Minibinder substitutions against ribosomal protein bL21

The target was large ribosomal subunit protein bL21 from the Terrabacteria group.

Target sequence: MYAIIATGGKQYKVSEGDVLDVEKLNAAVGDKVTFDQVLAISGDSLKVAGDVAGAKVEATVMDQGRGKKVVVYHFKPKTGYHKKNGHRQAYTRVKIDSIVG

Starting binder sequence: GNVAEVRRLMRLFRRKYREAKDREEVQTSAIKILVAAVSKAAEEGNEILKNVLKKEVKVFLENMDEAKSARAMFRLMMRVLRQAAVNVVIAEHQ

The two are predicted to dock like this:
Amino acid sequence: MYAIIATGGKQYKVSEGDVLDVEKLNAAVGDKVTFDQVLAISGDSLKVAGDVAGAKVEATVMDQGRGKKVVVYHFKPKTGYHKKNGHRQAYTRVKIDSIVG
Amino acid sequence: GNVAEVRRLMRLFRRKYREAKDREEVQTSAIKILVAAVSKAAEEGNEILKNVLKKEVKVFLENMDEAKSARAMFRLMMRVLRQAAVNVVIAEHQ
């Protein structure tokens, strides 16, 4: 069983227990977060559209990361230099706790 | 009819593919088109098209991670829509 969630303008295929990096969320490590934009749930049968109205995915924030990309700046980092470009690379690592719906 | 609607979805998706910058935009367009098409068929009470599309949406979702490029994603979506057109014809011949 998996769900398709939308967050940060991207879509992710998730199953319970998955750990994945999503577009940055405004949350602290250890926080519970809810993804309420569920586009599909596939189990014994496929649920889409109206079938997933009210569906949600519960997750726990595992990490707030930065700088993960193919970046020229890592070749020559400046000490103590953390530009807002972390938001370009900024991600939130989450563990998928449950798919409800 | 239902074949014409599937052909319309093919034309729409080809337009979105031409506009897409990368694989992620192609995937986003495909998912939006498929979900909207199922919703429309359901709202219209079009059970044949709805059921055919839901089956093909499942095929798309099962295979989309293996489509590693925009072109591969395009090919997957077109395969799904062509199969939907075939399956609509089969279902309506009954």

All structures and effects were computed, by predicting and comparing complexes, and none was measured.

The first mutant carried K32N in helix 2 of the binder, which in the model appeared to improve binding. K32 had made no consistent contact with the target, whereas N32 hydrogen-bonded to target Q11. The short amide probably suited that glutamine better than a long, flexible lysine did. Although hydrogen bonds were lost from binder T28 to target Q11 and from binder K54 to the backbone of target L46, this mutant became the incumbent, the best design so far and the base for further substitutions.

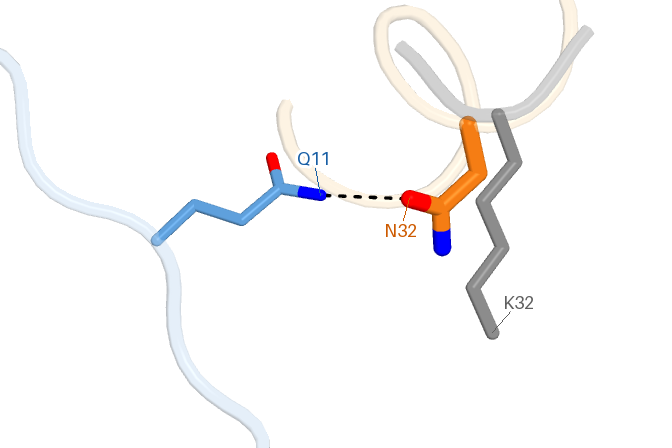
Binder K32N beside target Q11, with the old side chain in gray, the new one in orange and the target in blue. The close-ups each come from a single predicted structure, whose polar contacts are dashed; the discussion ignores those that don't recur across predictions.

Combining V38I in helix 2 with E62Q in helix 3 lowered predicted affinity. Binder V38 had rested against target V48 and A49, but isoleucine kept only V48. Binder E62 had grazed target Y2 and K13, and glutamine grazed only Y2. Binder K58 also left target L46, and the backbone of binder L61 lost its hydrogen bond to target K13. The cost could not be assigned to either substitution, and neither was kept.

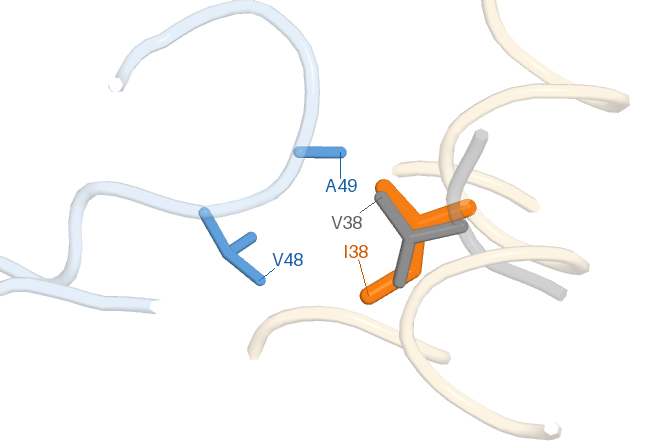
Binder V38I with target V48 and A49.

For the L61Q mutant, in helix 3, binding was predicted to deteriorate sharply. Binder L61 had packed against target strand residues Y2 and I4 while its backbone hydrogen-bonded to target K13. With glutamine, the binder could not be placed reliably on the target. A polar amide was presumably a poor replacement for leucine against this hydrophobic patch, and the incumbent stood.

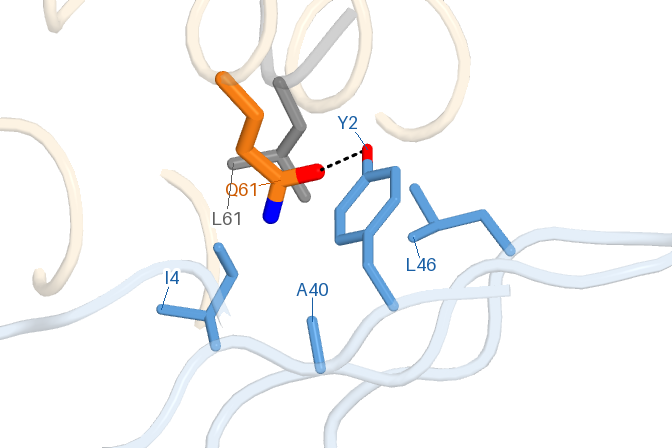
Binder L61Q with target Y2, I4, A40 and L46.

As for A42E in helix 2 together with E62D, the binder ended up with better predicted binding. Binder A42 had lacked a regular partner, but E42 hydrogen-bonded to the backbone of target G50, despite lying near the like charge of target D51. Where binder E62 had only brushed the target, the shorter D62 hydrogen-bonded to target Y2 through both backbone and side chain. Binder K58 gained a hydrogen bond to target S42, while binder V35 left target A49. Either substitution could have supplied the gain, and both joined K32N in the incumbent.

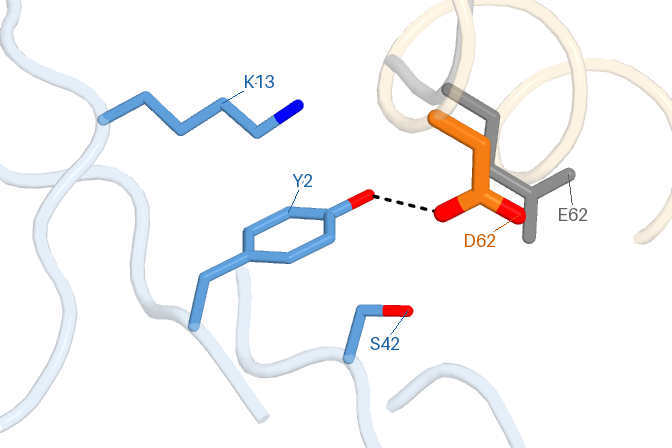
Binder E62D with target Y2, K13 and S42.

With S39T in helix 2 and D62R, computed affinity decreased greatly. Binder residue 39 made only glancing contact with target A49, whether serine or threonine. Binder R62 gave up the aspartate's hydrogen bonds to target Y2, and binder K58 switched from target S42 to the backbone of target D44. The long, positive arginine seemed the likelier cause, though it was not tested alone. The pair was dropped.

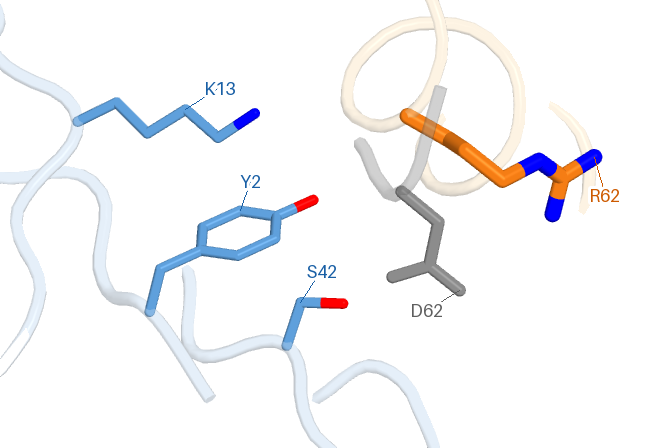
Binder D62R with target Y2, K13 and S42.

In the model, V38M with D62L appeared to leave the binder far worse at binding. No dependable bound arrangement emerged, so there were no new contacts to interpret. Leucine could not have reproduced the side-chain hydrogen bond from binder D62 to target Y2, and methionine may have fitted poorly where binder V38 had met target V48. The incumbent was retained.

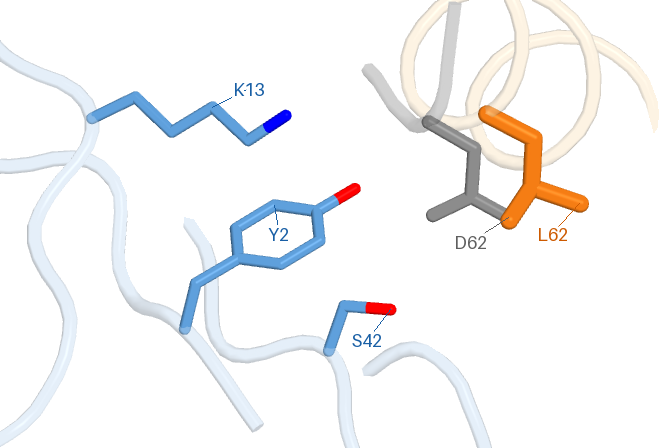
Binder D62L with target Y2, K13 and S42.

T28D in helix 2, paired with A70K in helix 4, left predicted affinity about level. Binder D28 lay against target Q11 as threonine had, and binder residue 70 had no lasting target contact in either form. The unchanged contacts were consistent with both sites tolerating a new charge. Neither substitution was carried forward.

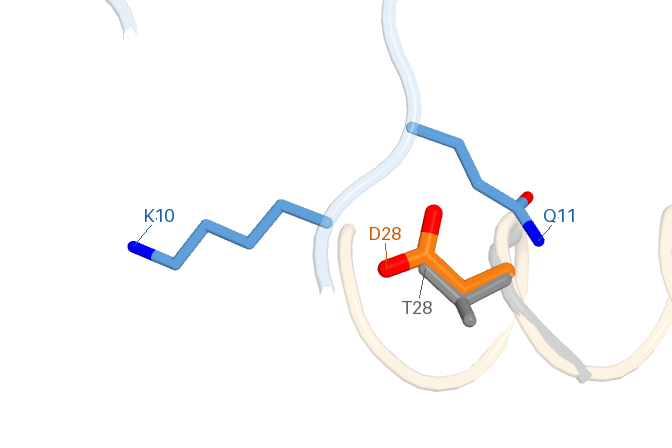
Binder T28D with target K10 and Q11.

For the V57Y mutant, in helix 3, modelled binding deteriorated severely. Binder V57 had touched target L46, and tyrosine reached target A40 and V48 as well. Binder V35 shifted from target V48 to L39, and binder E42 no longer sat close to target D51. The broader contact did not explain the loss, although the large, rigid ring may have disturbed how the helices sat on the target. The incumbent kept valine.

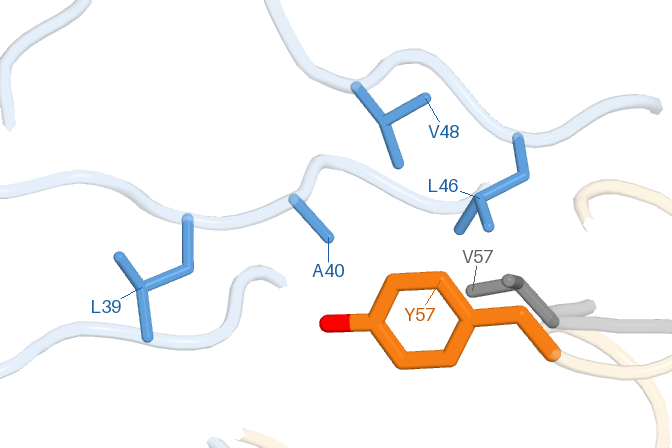
Binder V57Y with target L39, A40, L46 and V48.

As for T28S, the binder was predicted to bind about as well as before. Binder T28 had packed against target Q11, and serine hydrogen-bonded to it instead. Giving up a methyl group and gaining a polar contact seemed a roughly even trade, so the incumbent did not change.

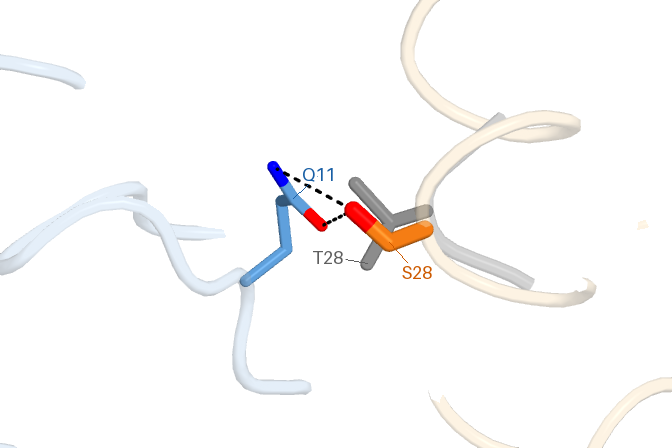
Binder T28S with target Q11.

The computed affinity of the mutant carrying D62E and M64Q, both in helix 3, fell steeply. Lengthening binder D62 by a methylene removed its hydrogen bonds to target Y2 and left it without a stable partner. Binder M64 had lain against target K13, whereas glutamine only skimmed target I4. Binder L61 also lost target Y2, binder K58 lost target S42, and binder V38 moved from target V48 to A49. The disruption thus spread beyond the substituted sites, and both changes were discarded.

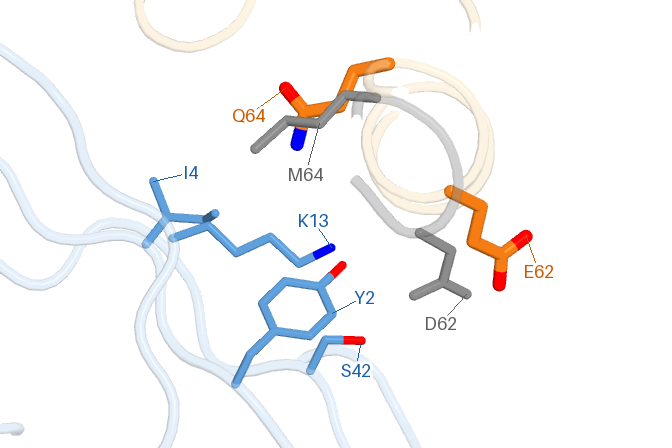
Binder D62E and M64Q with target Y2, I4, K13 and S42.

In the model, I31T in helix 2 with L61M appeared to make binding no better or worse. Binder residue 31 exchanged packing against target Q11 for a hydrogen bond to it. Binder M61 preserved the leucine's contacts with target Y2, I4 and K13 and added A40, and the backbone of binder D62 gained a hydrogen bond to target K13. Unlike glutamine, methionine seemed able to serve the hydrophobic patch, though opposing effects of the two substitutions could not be excluded. Neither was adopted.

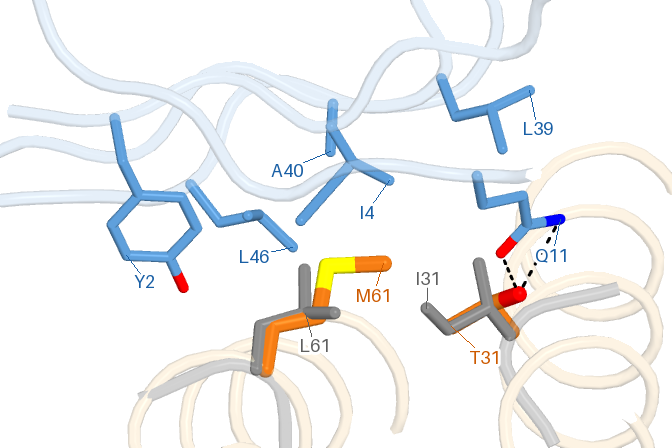
Binder L61M and I31T with target Y2, I4, Q11, L39, A40 and L46.

K54Q, in helix 3, sent predicted affinity down. Binder K54 had formed a salt bridge with target D51 and leaned on target V48. Glutamine kept the V48 contact and hydrogen-bonded to the backbone of target L46, but the salt bridge was gone, as was the contact of binder V35 with target V48. A neutral hydrogen bond apparently did not make up for the charge pair, and lysine stayed.

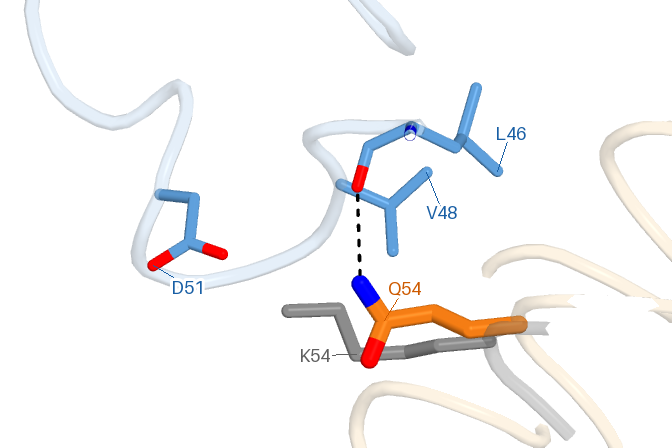
Binder K54Q with target L46, V48 and D51.

For the mutant with T28H and V38E, binding was expected to be much poorer. Binder H28 kept the threonine's contact with target Q11 and added target K10. Binder E38 still met target V48, but binder V35 no longer did. Setting a carboxylate against a nonpolar valine was a plausible cause, although the histidine may have contributed. The incumbent remained in place.

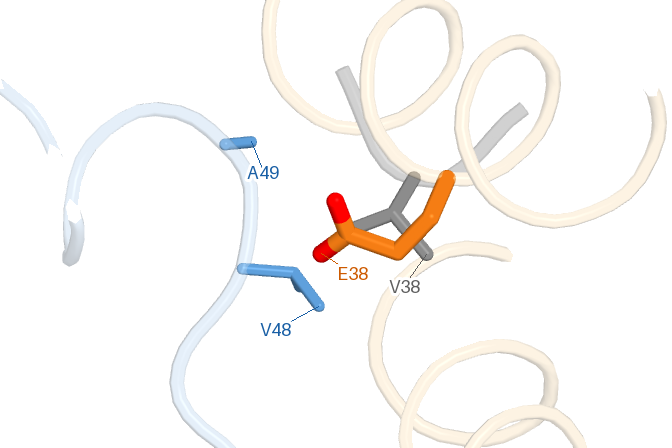
Binder V38E with target V48 and A49.

As for K54W with M64F, the binder ended up far weaker in the prediction. Binder W54 lay on target L46, giving up the lysine's contact with target V48 and its salt bridge to D51. Binder F64 added target I4 to the methionine's contact with K13. Binder L61 gained a backbone hydrogen bond to target Y2, while binder E42 lost its bond to target G50. The missing salt bridge echoed K54Q, but either aromatic residue could have deepened the loss, and neither was kept.

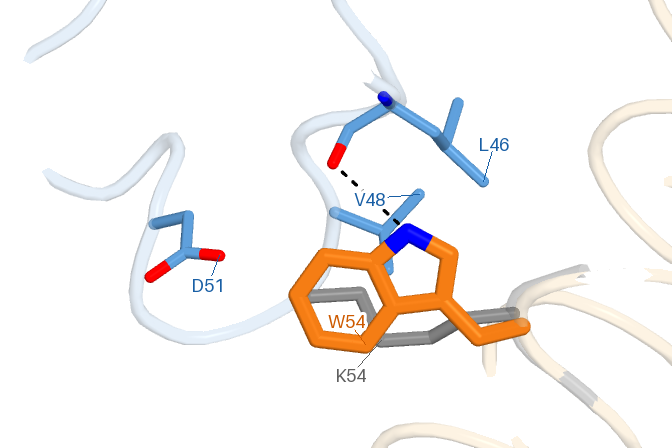
Binder K54W with target L46, V48 and D51.

With L61I and D65W, both in helix 3, modelled affinity decreased sharply. Binder I61 still touched target Y2 and I4 but lacked the leucine's backbone hydrogen bond to target K13. Binder W65 replaced the aspartate's salt bridge to that lysine with simple packing. Binder M64 also left target K13, binder D62 lost its backbone bond to target Y2, and binder V35 left target V48. The loosened hold around target K13 probably mattered, whichever substitution was chiefly responsible. The pair was set aside.

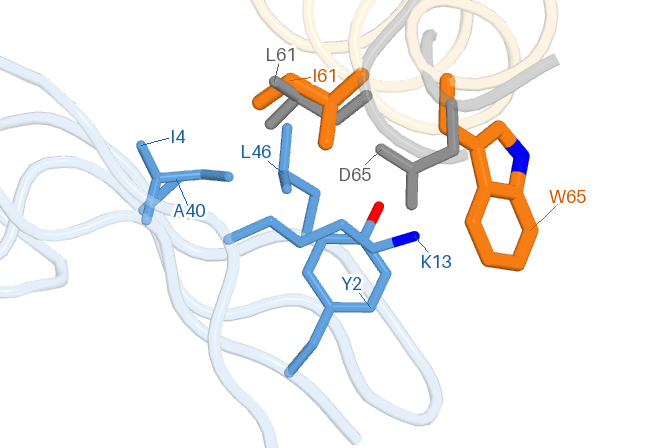
Binder L61I and D65W with target Y2, I4, K13, A40 and L46.

In the model, V26P with T28M, both in helix 2, appeared to leave binding much worse. Binder residue 26 had no persistent target contact before or after, and binder M28 met target Q11 as threonine had. Only the contact of binder V35 with target V48 disappeared, which hardly explained so large a drop. Proline, which lacks a backbone amide hydrogen, may have unsettled the helix. The incumbent was unchanged.

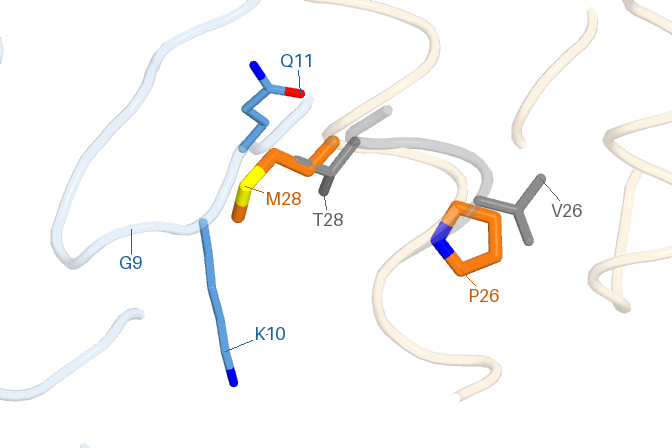
Binder T28M and V26P with target G9, K10 and Q11.

T28R together with V57M raised predicted affinity. Binder R28 retained the threonine's packing against target Q11, and binder M57 reached target V48 in addition to the valine's partner, L46. Binder V35 lost target V48, and binder K58 lost target L46. Flexible methionine may have fitted this hydrophobic loop in a way that rigid tyrosine could not, but its effect was not separated from the arginine's. Both substitutions entered the incumbent.

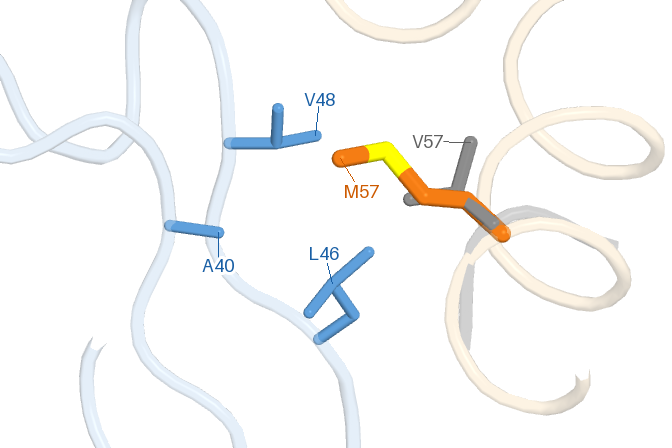
Binder V57M with target A40, L46 and V48.

That mutant was the best design overall. It carried T28R, K32N, A42E, V57M and E62D, was predicted to bind far better than the starting design, and had a confidently modelled interface.

Final binder sequence: GNVAEVRRLMRLFRRKYREAKDREEVQRSAINILVAAVSKAEEEGNEILKNVLKKEMKVFLDNMDEAKSARAMFRLMMRVLRQAAVNVVIAEHQ

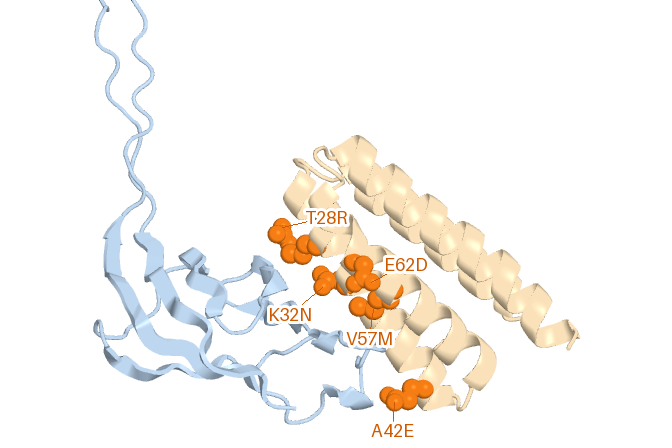
The whole final complex, with the target in pale blue, the binder in pale orange and the side chains that differ from the start as orange spheres.

The predictions favored a binder whose helix 3 covered two hydrophobic patches. Against target Y2 and I4, binder position 61 was best served by leucine, with methionine tolerated in a paired mutant. Against the target loop bearing L46 and V48, the favored design placed methionine at binder 57, supported from helix 2 by valine at 38.

Around these patches, the predictions favored matched polar groups on the binder: lysine at 54 for target D51, lysine at 58 for target S42 and the G43 backbone, a short aspartate at 62 for target Y2, and methionine at 64 with aspartate at 65 for target K13. On helix 2, they favored asparagine at 32 for target Q11 and, in combination with D62, glutamate at 42 for the target G50 backbone. Binder position 28 was more permissive, accepting serine alone and aspartate or arginine in pairs.

The clearest things to avoid, each tested alone, were a polar amide at binder 61, a bulky tyrosine at 57 and a neutral glutamine in place of the lysine at 54. Every mutant that replaced binder V38, D62, M64 or D65, or put proline at 26, was also predicted to bind worse, although that evidence came only from paired substitutions.